# Mutating a minibinder against a Leptospiraceae lipoprotein

The target was a TIGR04454 family lipoprotein from a Leptospiraceae bacterium, and the sequence used may represent just one domain of it. The starting design was a helical minibinder of 88 residues that could not be placed on the target with confidence. All structures and outcomes described here were computed, and none was measured in an experiment.

Target sequence: MKHLSLSILLLLAITVFNCKDQSVSSAECTPVVQSMLGNFGDMNPNATDEEKEKAKVMLTPVLQKECESGKYKLECLKSAKSIAELQNCKN

Starting design: MEEVIEKILEQIKKESSNPDVKRVVRYAKYLVRLTKKSKNKKAVRRVLRRAIRIFRRILEEGSDKYAIEVKTAAFLAKNLSKILLPQA

Modelled complex:
């Protein structure tokens, strides 16, 4: 027997009101991620240019998803010099 | 490709004092050694598939639980595990 009561509907309504989430659009995050990857350029100083480009390609999806989460201050992300510094940009 | 990922993981480990980063990187190194040393391809595939599930769980279930450096390491380790997993 389903107990989809008034309480569950109320919880769903609260979620809908909060679904205007603080996420950031992909278009806003694209230049932010490129800035971060540019700042991270010395992560592997002995790497060839090809290896550095592969590293950027590999890191882009995870950094993009984190930026789009809305958990971080975008201007802070643009300035971060390492992945560890990104936690300092959390809201 | 796998060498680039290993280099990035090592750099993240050097830059972070987070013990979860150290665990992920050590696990990833173990997977690479296992793949190179073991002649039992079926066992290696099983271990790698389990590892992929573990890293995916960190990324999905640990959205707010793990710091970004842990999630970044897990993402890279998951991709490394997929590269190490031979196609049938």
């Amino acid at each position: 027997m389903k107990h989809l009561s008034l309480s569950i509907l109320l919880l769903l309504a609260i979620t809908v009101f909060n679904c205007k989430d603080q996420s950031v659009s992909s278009a806003e995050c694209t230049p932010v991620v490129q800035s971060m990857l540019g700042n991270f350029g010395d992560m592997n100083p002995n790497a060839t240019d090809e290896e550095k480009e592969k590293a950027k390609v590999m890191l882009t999806p995870v950094l993009q998803k984190e930026c789009e989460s809305g958990k971080y201050k975008l201007e802070c992300l643009k300035s971060a010099k390492s992945i560890a510094e990104l936690q300092n940009c959390k809201n | 490709m796998e060498e680039v990922i290993e280099k990035i993981l090592e750099q993240i480990k050097k830059e972070s004092s987070n013990p979860d980063v150290k665990r992920v990187v050590r696990y990833a190194k173990y997977l690479v050694r296992l793949t190179k040393k073991s002649k039992n391809k079926k066992a290696v595939r099983r271990v790698l598939r389990r590892a992929i599930r573990i890293f995916r769980r960190i990324l999905e279930e640990g959205s707010d639980k793990y710091a970004i450096e842990v999630k970044t390491a897990a993402f890279l380790a998951k991709n490394l595990s997929k590269i190490l997993l031979p196609q049938a």

Each trial introduced one or two mutations into the incumbent, meaning the best design up to that point, and the variant was compared with it. Mutations always refer to the binder.

## Trial 1: Ile68Gln

Ile68Gln, in the binder's fourth helix, lowered predicted affinity. Glutamine replaced a branched hydrocarbon with a polar amide. Neither design had a reliable pose, so the decline could not be traced to a contact. The starting design remained the incumbent.

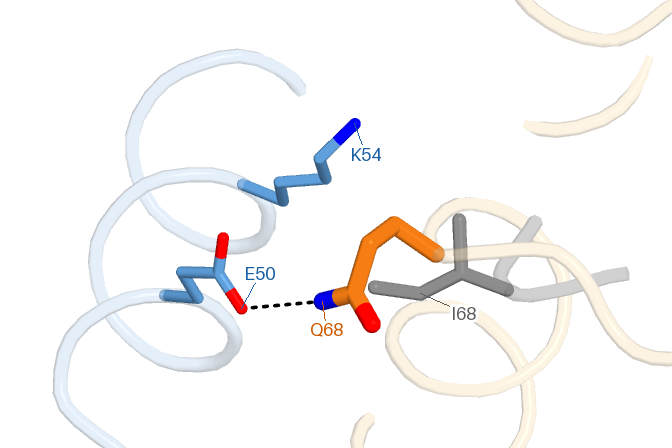
Ile68Gln near target Glu50 and Lys54, with the old binder laid onto the new pose, the old side chain in gray, the new one in orange and target residues in blue. Dashes in these pictures mark polar contacts in a single prediction; the description keeps to bonds found in a majority of the models.

## Trial 2: Lys7Glu/Ile68Phe

The Lys7Glu/Ile68Phe variant was predicted to bind worse. It reversed a charge in the first helix and put an aromatic ring in the fourth. Its placement stayed uncertain, and neither mutation could be blamed individually. Both were dropped.

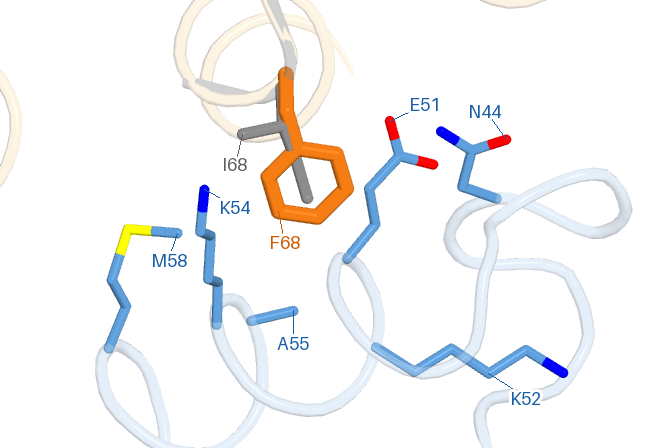
Ile68Phe with the old binder laid onto the new pose, among target residues including Glu51, Lys54 and Met58.

## Trial 3: Ile8Lys

With Ile8Lys, in the first helix, predicted binding was essentially unchanged. Whereas Ile8 had no dependable placement, Lys8 lay against target Met43 and Leu59. Lysine can make such contacts through the hydrocarbon stem beneath its charged tip, but they brought no clear advantage, and isoleucine stayed.

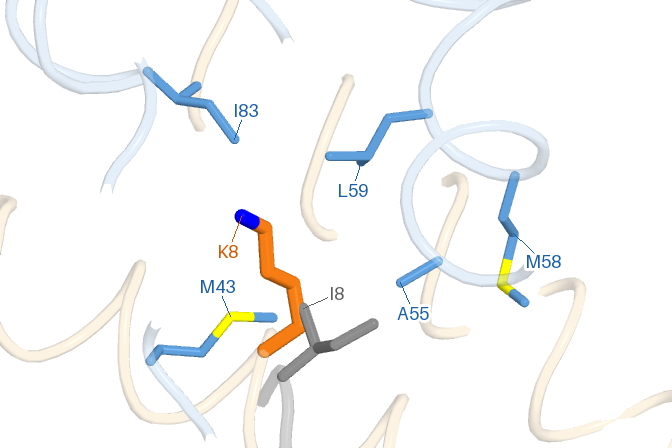
Ile8Lys with target Met43, Ala55, Met58, Leu59 and Ile83.

## Trial 4: Leu76Ile

Leu76Ile, in the fourth helix, reduced predicted binding. The mutation preserved size and hydrophobicity while moving the side chain's branch next to the backbone, an arrangement that helices generally favor less. With no trustworthy pose before or after, that explanation remained a guess. Leucine was retained.

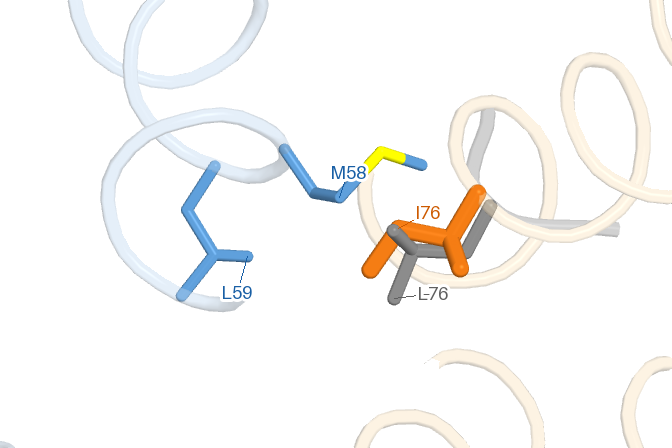
Leu76Ile beside target Met58 and Leu59.

## Trial 5: Ala67Lys/Glu69Gly

Predicted affinity fell with Ala67Lys/Glu69Gly. The pair added a positive charge to the loop before the fourth helix and removed a negative one from the helix itself. Glycine's flexibility may have loosened that helix, but the binder still lacked a convincing position and the two effects could not be separated. The incumbent stood.

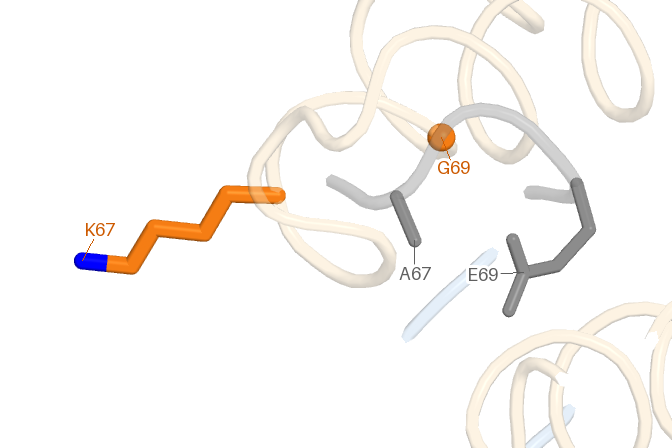
Ala67Lys/Glu69Gly with the old binder laid onto the new pose, where no target residue is close enough to be drawn.

## Trial 6: Lys71Arg

Lys71Arg, in the fourth helix, was predicted to weaken binding. Arginine keeps lysine's positive charge but spreads it over a flat group with more hydrogen-bond donors. No well-defined complex emerged to explain the result, and the starting design was kept.

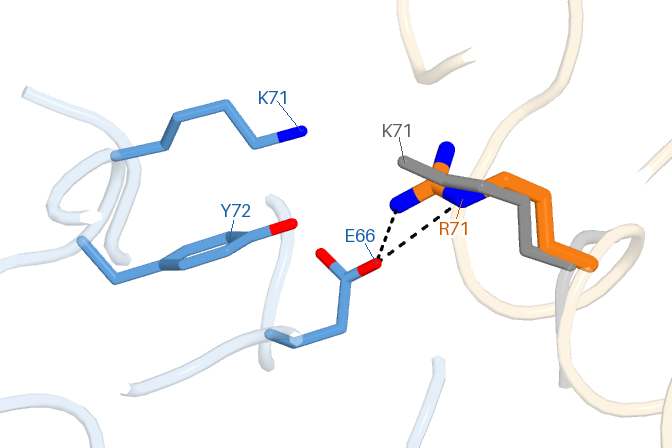
Lys71Arg near target Glu66, Lys71 and Tyr72.

## Trial 7: Val4Tyr/Lys71Arg

Val4Tyr/Lys71Arg raised predicted affinity sharply and became the incumbent. The binder now had a confident pose. Tyr4, in its first helix, formed a hydrogen bond to target Glu50 and packed against Glu50, Glu51, Lys54 and Met58, all in a helical stretch of the target. Binder Arg71 made a salt bridge with target Glu66 and a hydrogen bond to target Tyr72.

Tyrosine seemed well suited to this mixed surface. Its ring can cover methionine and the stems of charged side chains, while its hydroxyl reaches a carboxylate that valine could not bond with. Because Lys71Arg alone had lowered predicted affinity, adding Tyr4 evidently made the difference. Tyr4 was never tried without Arg71, however, so the two may have worked together.

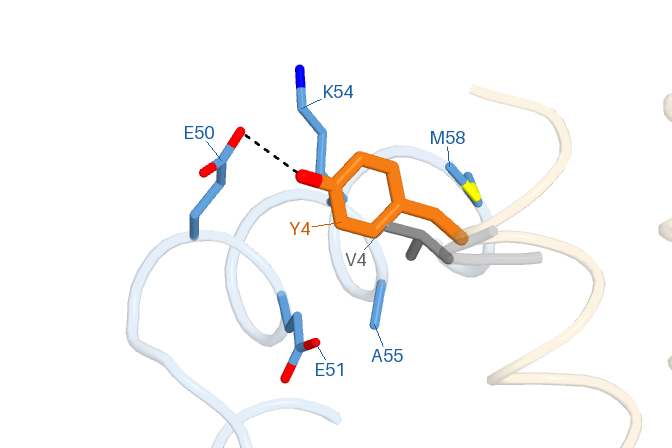
Val4Tyr with target Glu50, Glu51, Lys54, Ala55 and Met58.

## Trial 8: Lys7Val

Predicted binding was greatly reduced by Lys7Val. In the incumbent, Lys7 reached from the first helix to form a salt bridge with target Glu51. Valine is short and uncharged, and the variant no longer docked reliably. The charge pair probably helped hold this helix in place, one turn along from Tyr4. Lys7 was kept.

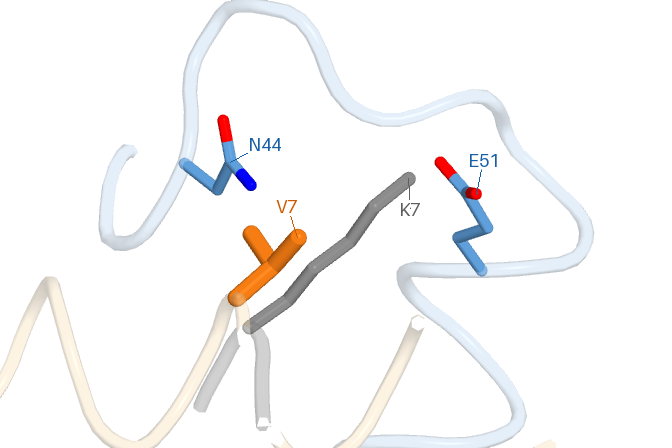
Lys7Val near target Asn44 and Glu51.

## Trial 9: Lys82Leu

Lys82Leu, in the fourth helix, caused a steep fall in predicted affinity. Lys82 had made no persistent contact with the target, yet the pose became uncertain when leucine replaced it. The contacts did not explain this, although an effect on the binder's own fold or surface charge was possible. The mutation was discarded.

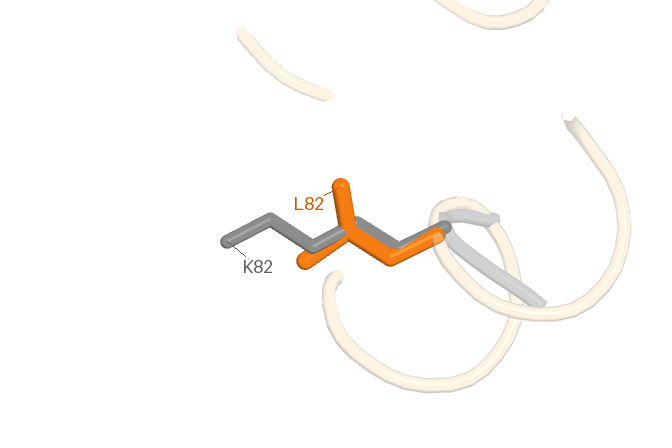
Lys82Leu with the variant laid onto the earlier design's pose, where no target residue is near enough to be drawn.

## Trial 10: Ala67Ser

The Ala67Ser variant was predicted to bind better and took over as the incumbent. This loop residue rested against target Gln87 both as alanine and as serine, so no new contact accounted for the gain. Serine often stabilizes the start of a helix, and it may have steadied the entry into the binder's fourth helix while remaining small enough to fit.

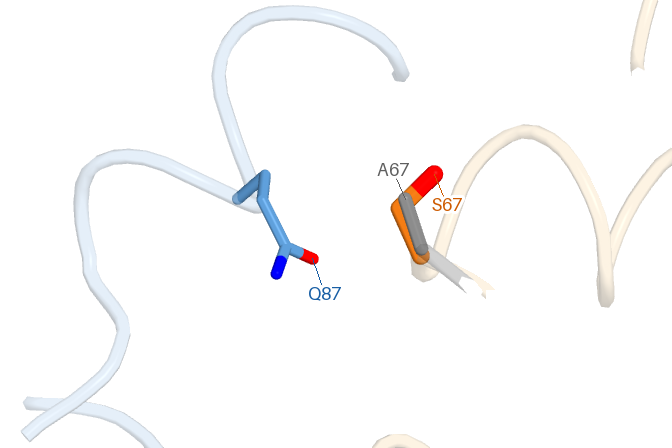
Ala67Ser next to target Gln87.

## Trial 11: Ile8Leu

With Ile8Leu, predicted affinity dropped substantially. Ile8 had packed against target Ala55, Met58 and Leu59, whereas Leu8 reached only Ala55. One turn away, binder Tyr4 also lost its hydrogen bond and packing with target Glu50, along with its contact with Met58.

Leucine and isoleucine are equally large, so shape was the likely cause, with a poorer fit perhaps shifting the first helix. Lysine had been tolerated here in trial 3, but in a design without a settled interface to disturb. Ile8 stayed in the incumbent.

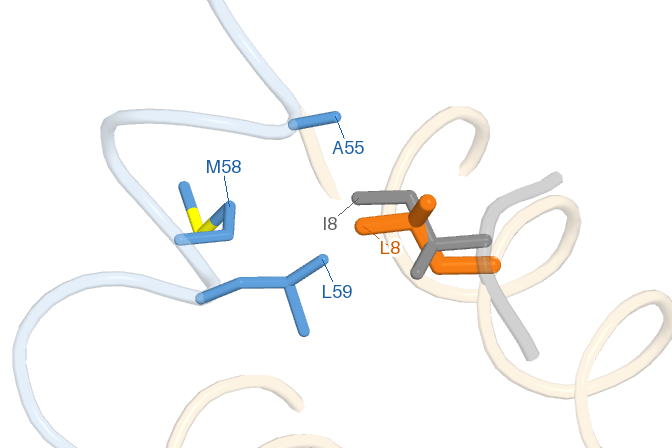
Ile8Leu against target Ala55, Met58 and Leu59.

## Trial 12: Lys7Leu/Gln11Glu

Lys7Leu/Gln11Glu, both in the first helix, was predicted to bind far worse. Lys7 had paired with target Glu51, and Gln11 had formed a hydrogen bond to Asn44 in a target loop. The variant could not be positioned with confidence.

The mutations removed a positive charge and added a negative one near an acidic part of the target, a plausibly poor match. Losing Lys7 had been costly by itself in trial 8, so the role of Glu11 remained unknown. Neither mutation was carried forward.

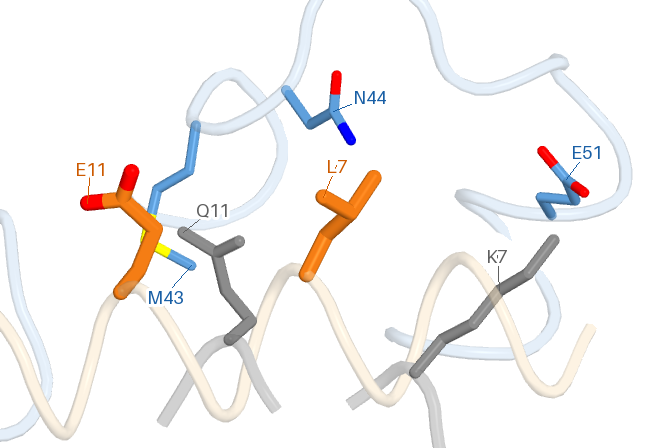
Lys7Leu/Gln11Glu near target Met43, Asn44 and Glu51.

## Trial 13: Ser63Gly/Ile68Leu

A large loss of predicted affinity followed Ser63Gly/Ile68Leu. Ser63, in a binder loop, had made a hydrogen bond to target Lys71 and a backbone hydrogen bond with target Lys90. Ile68 had nestled against target Glu66, Tyr72, Leu86 and Gln87, also sharing a backbone hydrogen bond with Gln87.

The variant had no dependable pose. Glycine removed a hydroxyl and may have loosened the loop, while leucine reshaped a closely surrounded side chain. Either could have been responsible, and the incumbent was unchanged.

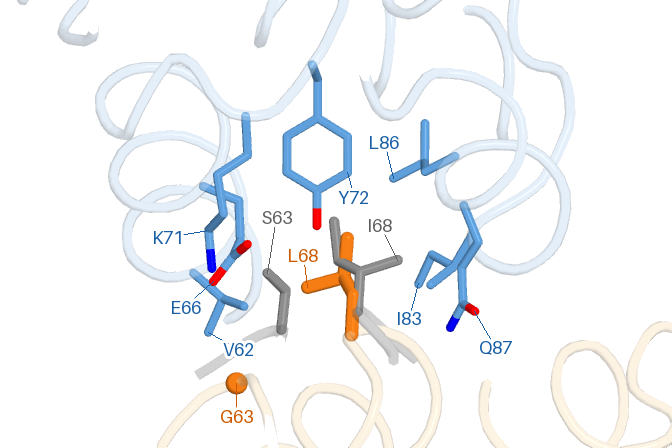
Ser63Gly/Ile68Leu among target residues including Glu66, Lys71, Tyr72, Leu86 and Gln87.

## Trial 14: Ser63Gly/Phe75His

Ser63Gly/Phe75His markedly reduced predicted binding. Gly63 only grazed target Lys71 and Lys90, where serine had made hydrogen bonds. In the fourth helix, Phe75 had covered target Pro61 and Val62. His75 kept Val62 and gained a hydrogen bond to the backbone of target Met58, but lost Pro61. Binder Tyr4 again lost its hold on target Glu50 and Met58.

The new hydrogen bond evidently did not make up for these losses. A smaller, more polar ring may have suited the hydrophobic surface poorly, but Ser63Gly could also have driven the decline, here and in trial 13. Both mutations were rejected.

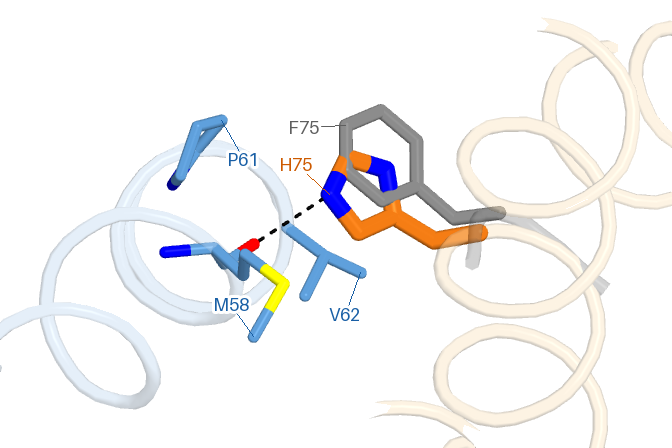
Phe75His beside target Met58, Pro61 and Val62.

## Trial 15: Thr72Ile

Thr72Ile, in the fourth helix, improved predicted binding and gave a new incumbent. Thr72 had packed against target Ile83, and Ile72 kept that contact while also reaching target Val62. Both side chains branch next to the backbone, but isoleucine is longer and lacks the hydroxyl. It probably filled the space between these hydrophobic target residues more completely, with no polar group to bury.

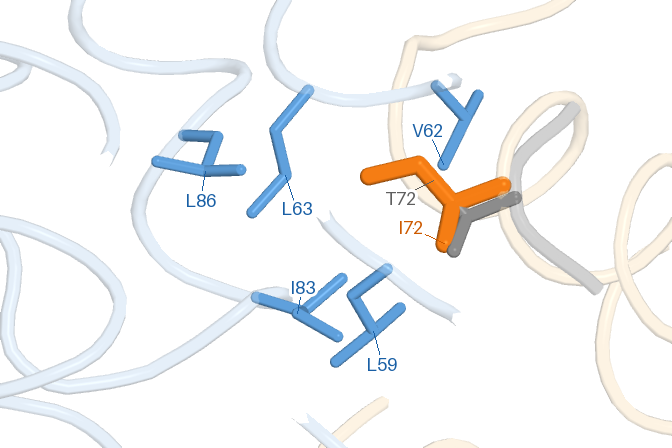
Thr72Ile with target Leu59, Val62, Leu63, Ile83 and Leu86.

## Trial 16: Ile72Arg

Predicted affinity fell steeply with Ile72Arg. Isoleucine had fitted against target Val62 and Ile83, whereas the arginine variant had no reliable placement. A long, charged side chain was probably hard to accommodate among hydrocarbon groups. Together, threonine, isoleucine and arginine suggested a site that prefers a moderately sized, nonpolar residue. Ile72 was retained.

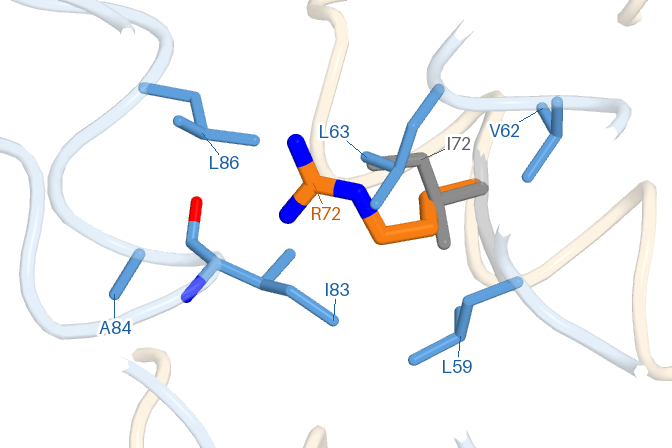
Ile72Arg with the variant laid onto the earlier design's pose, near target residues including Val62, Ile83 and Leu86.

## The resulting design

The best design overall carried Val4Tyr/Ala67Ser/Lys71Arg/Thr72Ile. It was predicted to bind far better than the starting design, through a confidently modelled interface.

Final sequence: MEEYIEKILEQIKKESSNPDVKRVVRYAKYLVRLTKKSKNKKAVRRVLRRAIRIFRRILEEGSDKYSIEVRIAAFLAKNLSKILLPQA

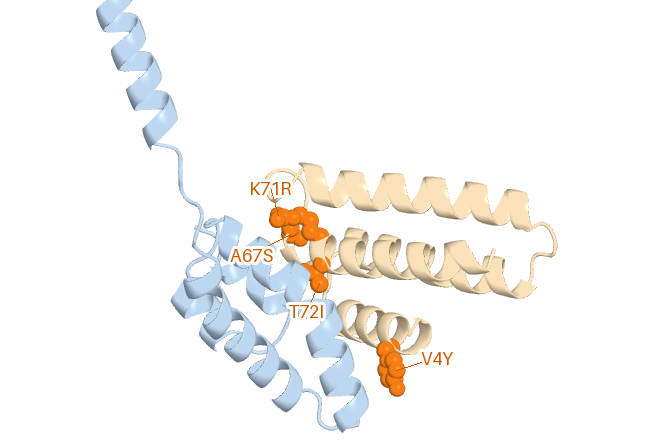
The whole final complex, with the target in pale blue, the binder in pale orange and the side chains that differ from the start as orange spheres.

## What this target wants from a binder

The predictions favored hydrophobic packing around target Met58, Leu59, Val62 and Ile83. From the binder's first helix, Met1, Ile5 and Ile8 gathered on Met58, with Ile8 also touching Ala55, while Ile12 met Ile83. From the fourth helix, Leu76 covered Met58 and Leu59, Phe75 covered Pro61 and Val62, and Ile72 spanned Val62 and Ile83. Binder Ile68 extended the packing to target Glu66, Tyr72, Leu86 and Gln87.

Around this core, the models favored matched polar partners. Binder position 4 suited a tyrosine that could lie across target Lys54 and Met58 and bond to Glu50, and position 7 a positive side chain facing target Glu51. Binder Arg71 paired with target Glu66, though its separate benefit was never shown. In the binder's loop, serine was preferred to alanine at position 67, beside target Gln87, and Ser63 supplied a hydrogen bond to target Lys71.

The predictions argued against removing the charge at binder position 7, placing arginine at 72, or treating leucine and isoleucine as interchangeable at 8. They also disfavored leucine at 82, for reasons the interface did not reveal. Glycine at 63, glutamate at 11, leucine at 68 and histidine at 75 warranted caution, although each lowered predicted affinity only as part of a pair and was never tested alone.